Nanobody design against a 3-oxoacyl-ACP synthase from the Bacillus cereus group

Target sequence: MGINELIEEQTKIKRPILTPEEQEIIEKKIIDSYTSESEILLTYFEDGRLLTCYMTVVNMNSLKRSITCTDPYHNKIKINFKDIIHIQ

Starting nanobody: DVQLVESGGGLVQAGGSLGLSCAASGTIANSISMGWYRQAPGKQREMVATSGLLYNNHYADSAKGRFTISRDNAKNTVYLQMNSLKPEDTAVYYCNYKTYSRGSSEYNYWGQGTQVTVSS

Both chains are numbered sequentially, without an antibody numbering scheme. The target's site includes a helical stretch bearing Q23, E24, E27, I30, I31, Y34 and T35, the loop residue E37, the segment from V57 to I67, and F81. The binder starts with CDR1 beside target M60 and S62, CDR2 against target E27, R65 and F81, and CDR3 on target Y34, T35 and E37.

Every structure and every change in binding here comes from a computer prediction, not a measurement. Each round makes one swap in the parent, the best design up to that point.

Round 1. In a word, the prediction for L53N in CDR2 is worse. The binder's leucine rests against target E27, I30 and F81, and its backbone hydrogen-bonds to E27. With asparagine, no reliable complex emerges. A polar amide probably suits this partly hydrophobic patch poorly.

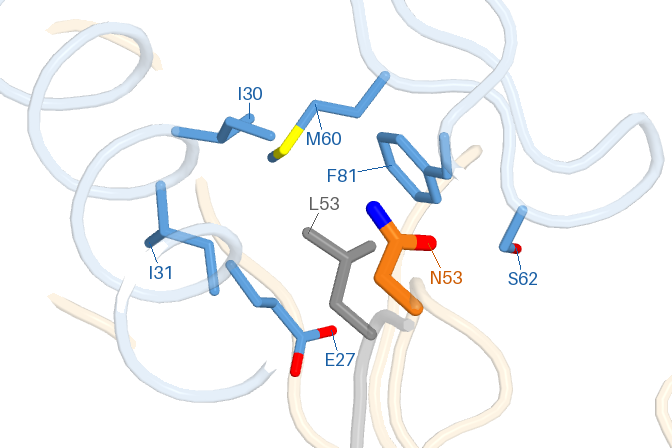
L53N with target E27, I30, I31, M60, S62 and F81; in the close-ups the old side chain is gray, the new one orange and the target's residues blue. In every panel, a dashed line is a polar contact in that particular model; the text goes by what most predictions agree on, which may be fewer bonds.

Round 2. Were the binder to take on N108D in CDR3, predicted binding would stay about the same. Neither residue makes lasting contact with the target, which likely explains why the added charge matters so little. The parent stays.

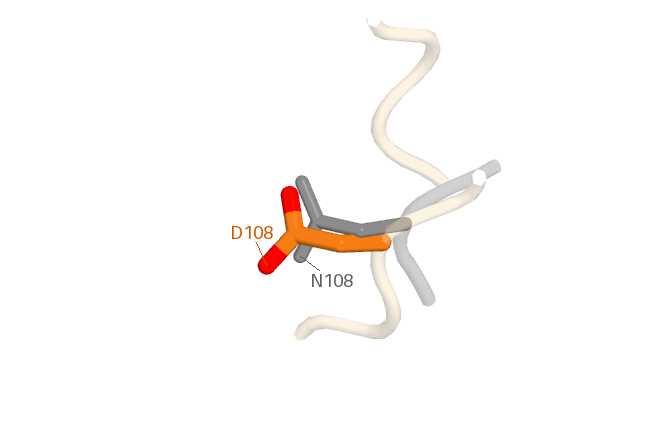
N108D, with no target residue near enough to draw.

Round 3. R102K in CDR3 appears inconsequential for predicted binding. The binder's arginine lies against target Y34, E37 and V58 and forms a salt bridge with E37. Lysine keeps the packing without the bridge, suggesting that a long, positive side chain is enough even without that exact pairing. Arginine is retained.

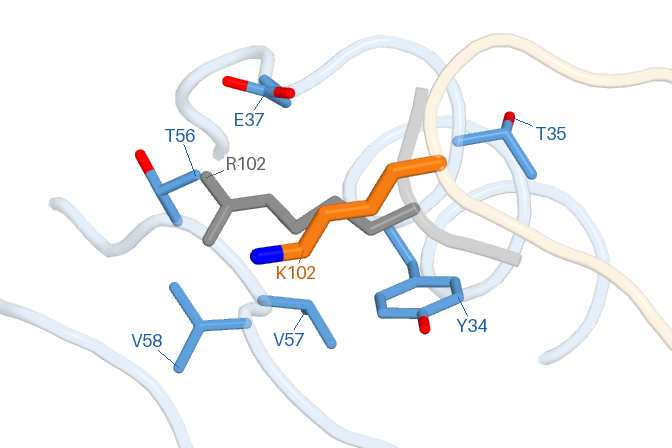
R102K with target Y34, T35, E37 and V58.

Round 4. With G52K in CDR2, modelled binding holds at about the parent's level. The binder's glycine only grazes target E27, whereas lysine forms a salt bridge with target E24 and a backbone hydrogen bond to target R65. The binder also shifts, rearranging its CDR1 contacts and taking its L53 side chain off E27. Gains and losses may cancel, and the swap is not kept.

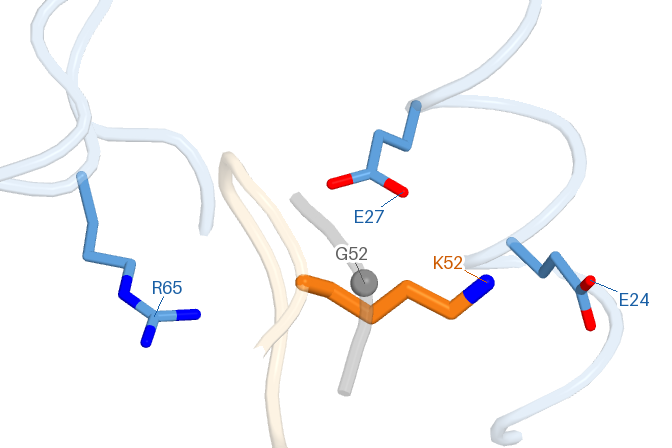
G52K with target E24, E27 and R65.

Round 5. For the N56Y variant in CDR2, we'd expect binding on par with the parent's. Asparagine's hydrogen bond to target E27 gives way to tyrosine packing on target Q23. Nearby, binder L54 gains a backbone bond to E27, while binder L53 leaves target I30 and F81 for I31. This looks like an even trade, and the parent stands.

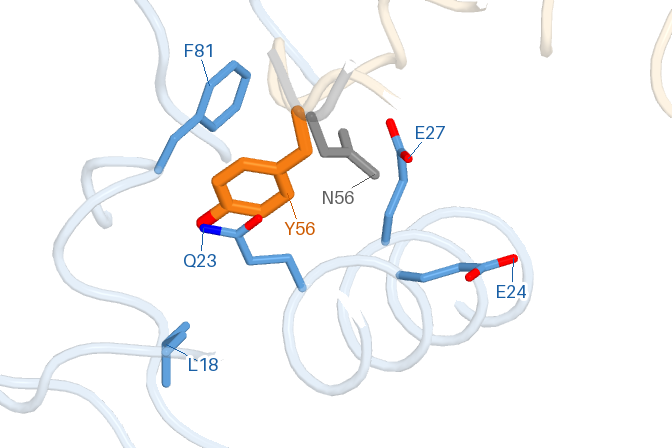
N56Y with target Q23, E24, E27 and F81.

Round 6. G52F comes out, in a word, worse in the prediction. Where the binder's glycine sat lightly beside target E27, phenylalanine leaves the model without a dependable pose. Lysine was tolerated, so size alone is an unlikely explanation. A rigid ring may be harder to accommodate beside the target's glutamates than a flexible, positive chain.

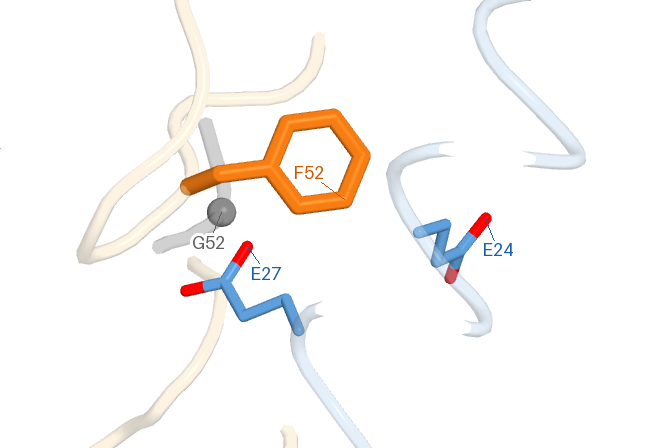
G52F with target E24 and E27.

Round 7. Were the binder to adopt L53P, the result would be a large improvement in predicted binding. Leucine lay on target E27, I30 and F81; proline lies on E27, I31 and M60, and its backbone hydrogen-bonds to target S62. CDR1 adjusts too: binder N30 takes over from S31 in bonding to S62, and S31 engages target M60. Proline restricts the backbone and may hold CDR2 in a shape that fits, while keeping the contact nonpolar. This design becomes the parent.

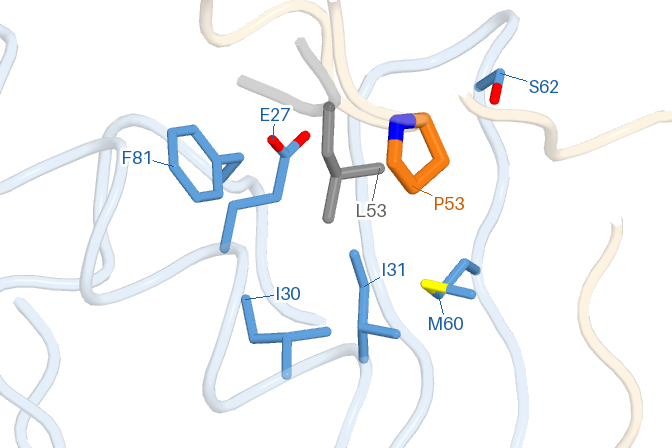
L53P with target E27, I30, I31, M60, S62 and F81.

Round 8. G103Y in CDR3 appears strongly detrimental to predicted binding. The binder's glycine makes a backbone-to-backbone hydrogen bond with target T35. Tyrosine instead packs against and hydrogen-bonds to target E37, and both binder 103 and S104 lose their backbone bonds to T35. Two CDR2 hydrogen bonds also go. Glycine probably permits a close main-chain approach that a new side-chain contact cannot replace.

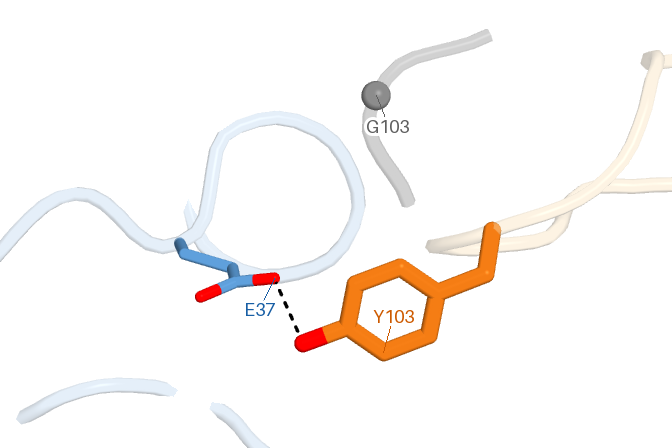
G103Y with target E37, the old binder laid onto the new pose.

Round 9. With H58R at the end of CDR2, computed binding deteriorates relative to the parent. The binder's histidine both touches and hydrogen-bonds to target E24, while arginine only touches it. Opposite charges do not guarantee a salt bridge, and the shorter histidine seems better placed to meet this carboxylate.

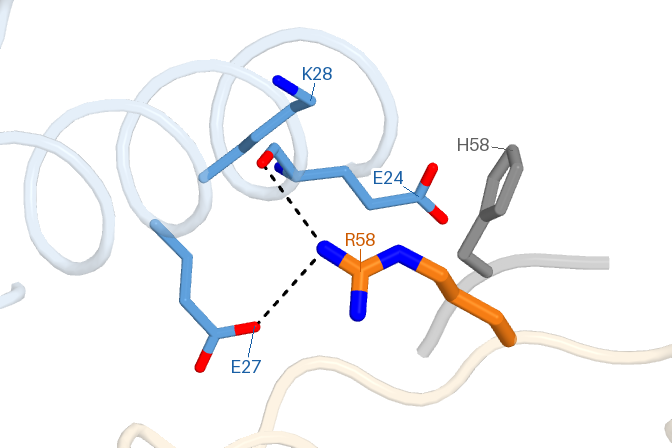
H58R with target E24, E27 and K28.

Round 10. For the N56G variant, we'd expect weaker binding than the parent's. The binder's asparagine now packs on target Q23, E27 and F81 and hydrogen-bonds to E27 and R65. Glycine merely brushes R65, and the binder shifts, gaining bonds to target E24 and R65 but losing CDR1 contacts with target M60 and S62. Since tyrosine was tolerated earlier, the position seems to need a side chain to fill it, though not necessarily an amide.

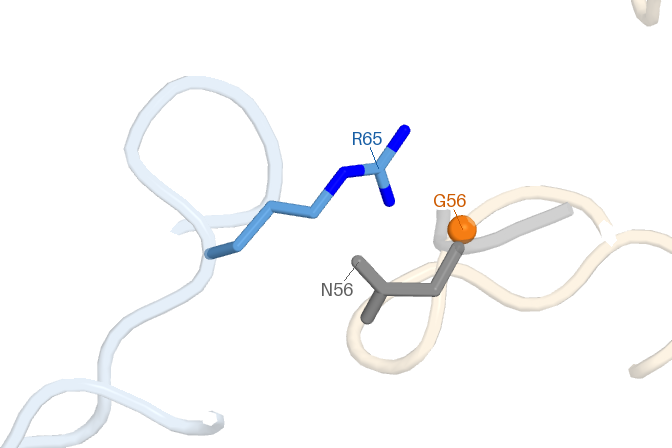
N56G with target R65, the old binder laid onto the new pose.

Round 11. The short verdict on L54K in CDR2 is much worse predicted binding. The binder's leucine nestles among target E27, I30, R65 and F81, with backbone hydrogen bonds to E27 and R65. The lysine variant cannot be placed with confidence. Putting a charge into a largely hydrophobic recess, next to the positive R65, is the likely cost.

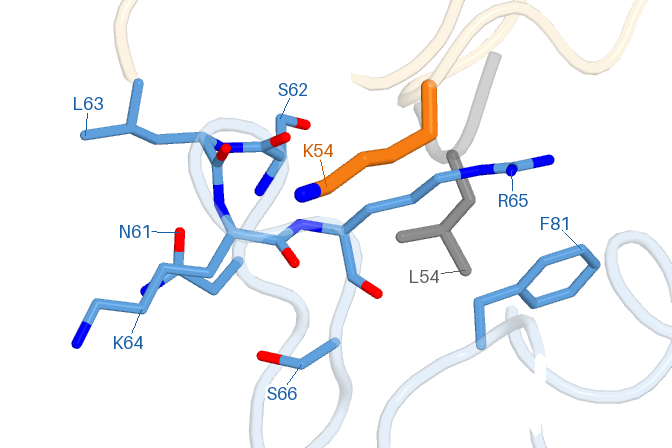
L54K with target S62, L63, R65 and F81, the variant laid onto the earlier design's pose.

Round 12. Were the binder to carry R102L, the result would be a large loss of predicted binding. Arginine spans target Y34 and V58 and pairs with target E37; with leucine, no convincing complex forms in the model. Given that lysine sufficed in round 3, the missing feature is probably reach, positive charge or both.

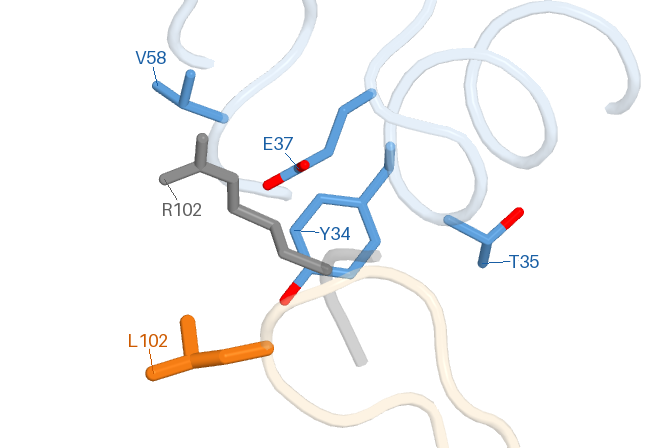
R102L with target Y34, T35, E37 and V58, the variant laid onto the earlier design's pose.

Round 13. N56V appears beneficial to predicted binding. Valine gives up asparagine's side-chain hydrogen bonds to target E27 and R65, but keeps the packing on Q23, E27 and F81, adds target E24, and bonds to E27 through its backbone. Set beside glycine and tyrosine, this suggests that a compact, nonpolar side chain fills the space best. The swap joins L53P in the new parent.

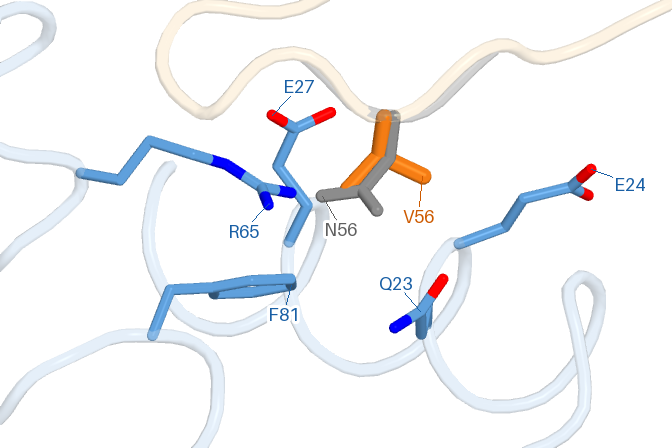
N56V with target Q23, E24, E27, R65 and F81.

Round 14. With P53K, modelled binding falls far below the parent's. The binder's proline sits against target E27, I31 and M60, with a backbone bond to target S62, and lysine yields no trustworthy pose. It removes the ring's constraint and brings a charge to nonpolar neighbours. Together with L53N, this points to a position that disfavors polar side chains.

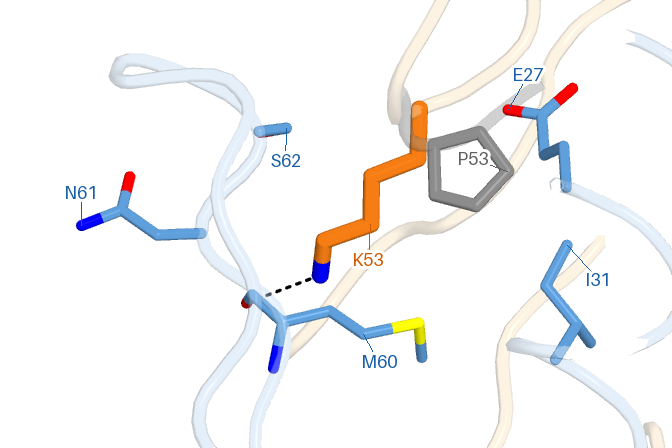
P53K with target E27, I31, M60, N61 and S62.

Round 15. For the Y55D variant in CDR2, we'd expect binding close to the parent's. The binder's tyrosine leans on target S62 and R65 and bonds to target E27 through its backbone. Aspartate keeps only the contact with R65, without a salt bridge, while binder N30 and I32 gain backbone bonds to S62. The ring seems dispensable, perhaps because CDR1 compensates, but the parent keeps it.

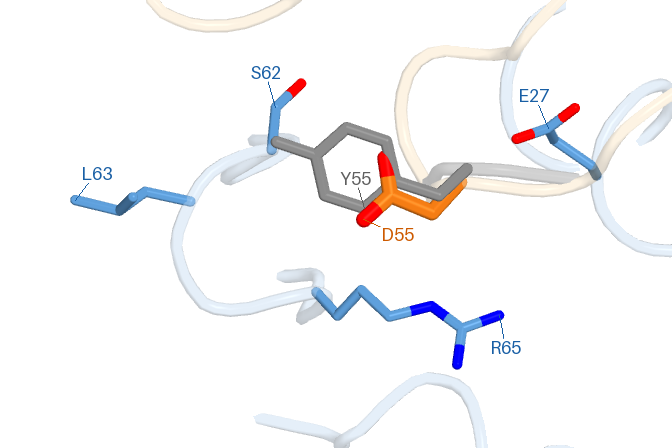
Y55D with target E27, S62, L63 and R65.

Round 16. Put briefly, L54N is predicted to be far worse. Asparagine preserves leucine's backbone bonds to target E27 and R65 and even adds a side-chain bond to E27. However, it loses the packing on target I30, R65 and I67, and binder Y55 and V56 lose their backbone bonds to E27. As with lysine, the likely lesson is that this recess needs hydrophobic filling, for which an extra hydrogen bond is a poor substitute.

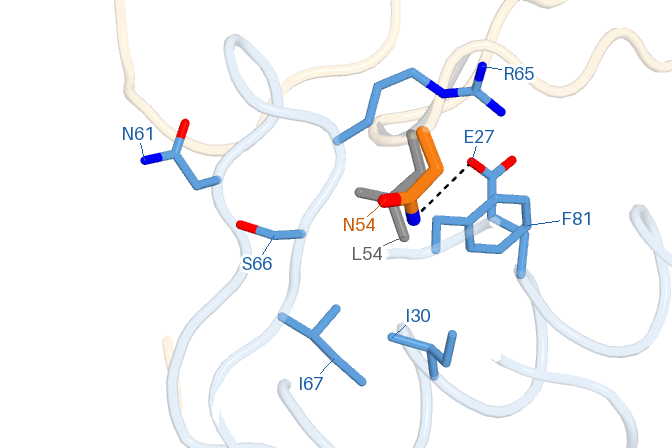
L54N with target E27, I30, R65, I67 and F81.

Round 17. Were the binder to take on G52D, predicted binding would drop sharply. Glycine leaves target E27 almost untouched, but aspartate presses a second negative charge against it. Binder P53 loses its packing on E27, and binder Y55 loses both its backbone bond to E27 and its contact with target S62. Repulsion is the probable cause, consistent with the tolerance for lysine here.

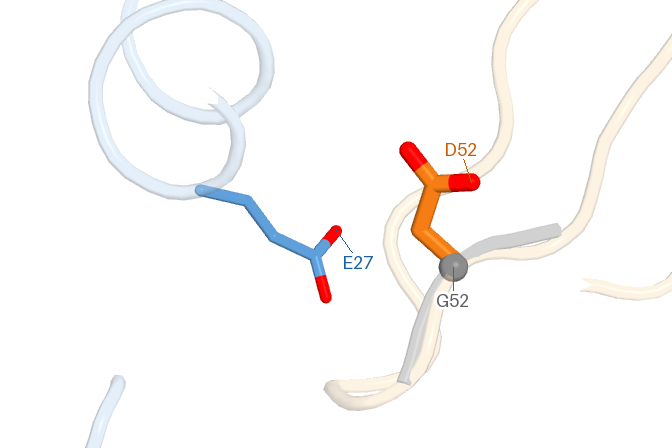
G52D with target E27.

The best design overall is the parent from round 13, carrying L53P and N56V. It is predicted to bind far better than the starting nanobody, with a confidently modelled interface.

Final sequence: DVQLVESGGGLVQAGGSLGLSCAASGTIANSISMGWYRQAPGKQREMVATSGPLYVNHYADSAKGRFTISRDNAKNTVYLQMNSLKPEDTAVYYCNYKTYSRGSSEYNYWGQGTQVTVSS

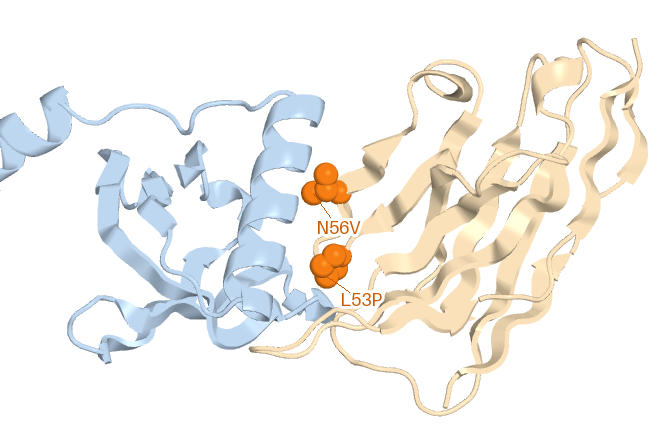
The whole final complex, with the target pale blue, the binder pale orange and the side chains that differ from the start as orange spheres.

Against this target, the predictions favor a largely nonpolar CDR2 whose backbone supplies the hydrogen bonds to target E27, S62 and R65. They favor proline at binder 53 against target I31 and M60, leucine at 54 among target I30, I67 and F81, and a compact valine at 56 beside target Q23, E24 and F81. Histidine is preferred to arginine at binder 58, facing target E24. In CDR3, they favor a long, positive side chain at 102 near target E37, and glycine at 103, where the loop pairs its backbone with target Y34 and T35.

Binder 55 and 108 each accept aspartate. Binder CDR1 and Y100 also touch the target, but their preferences are untested. The changes the predictions disfavor are polar or charged side chains at binder 53 and 54, an acid or an aromatic ring at 52, removal of the side chain at 56, a shorter, uncharged residue at 102, and bulk at 103.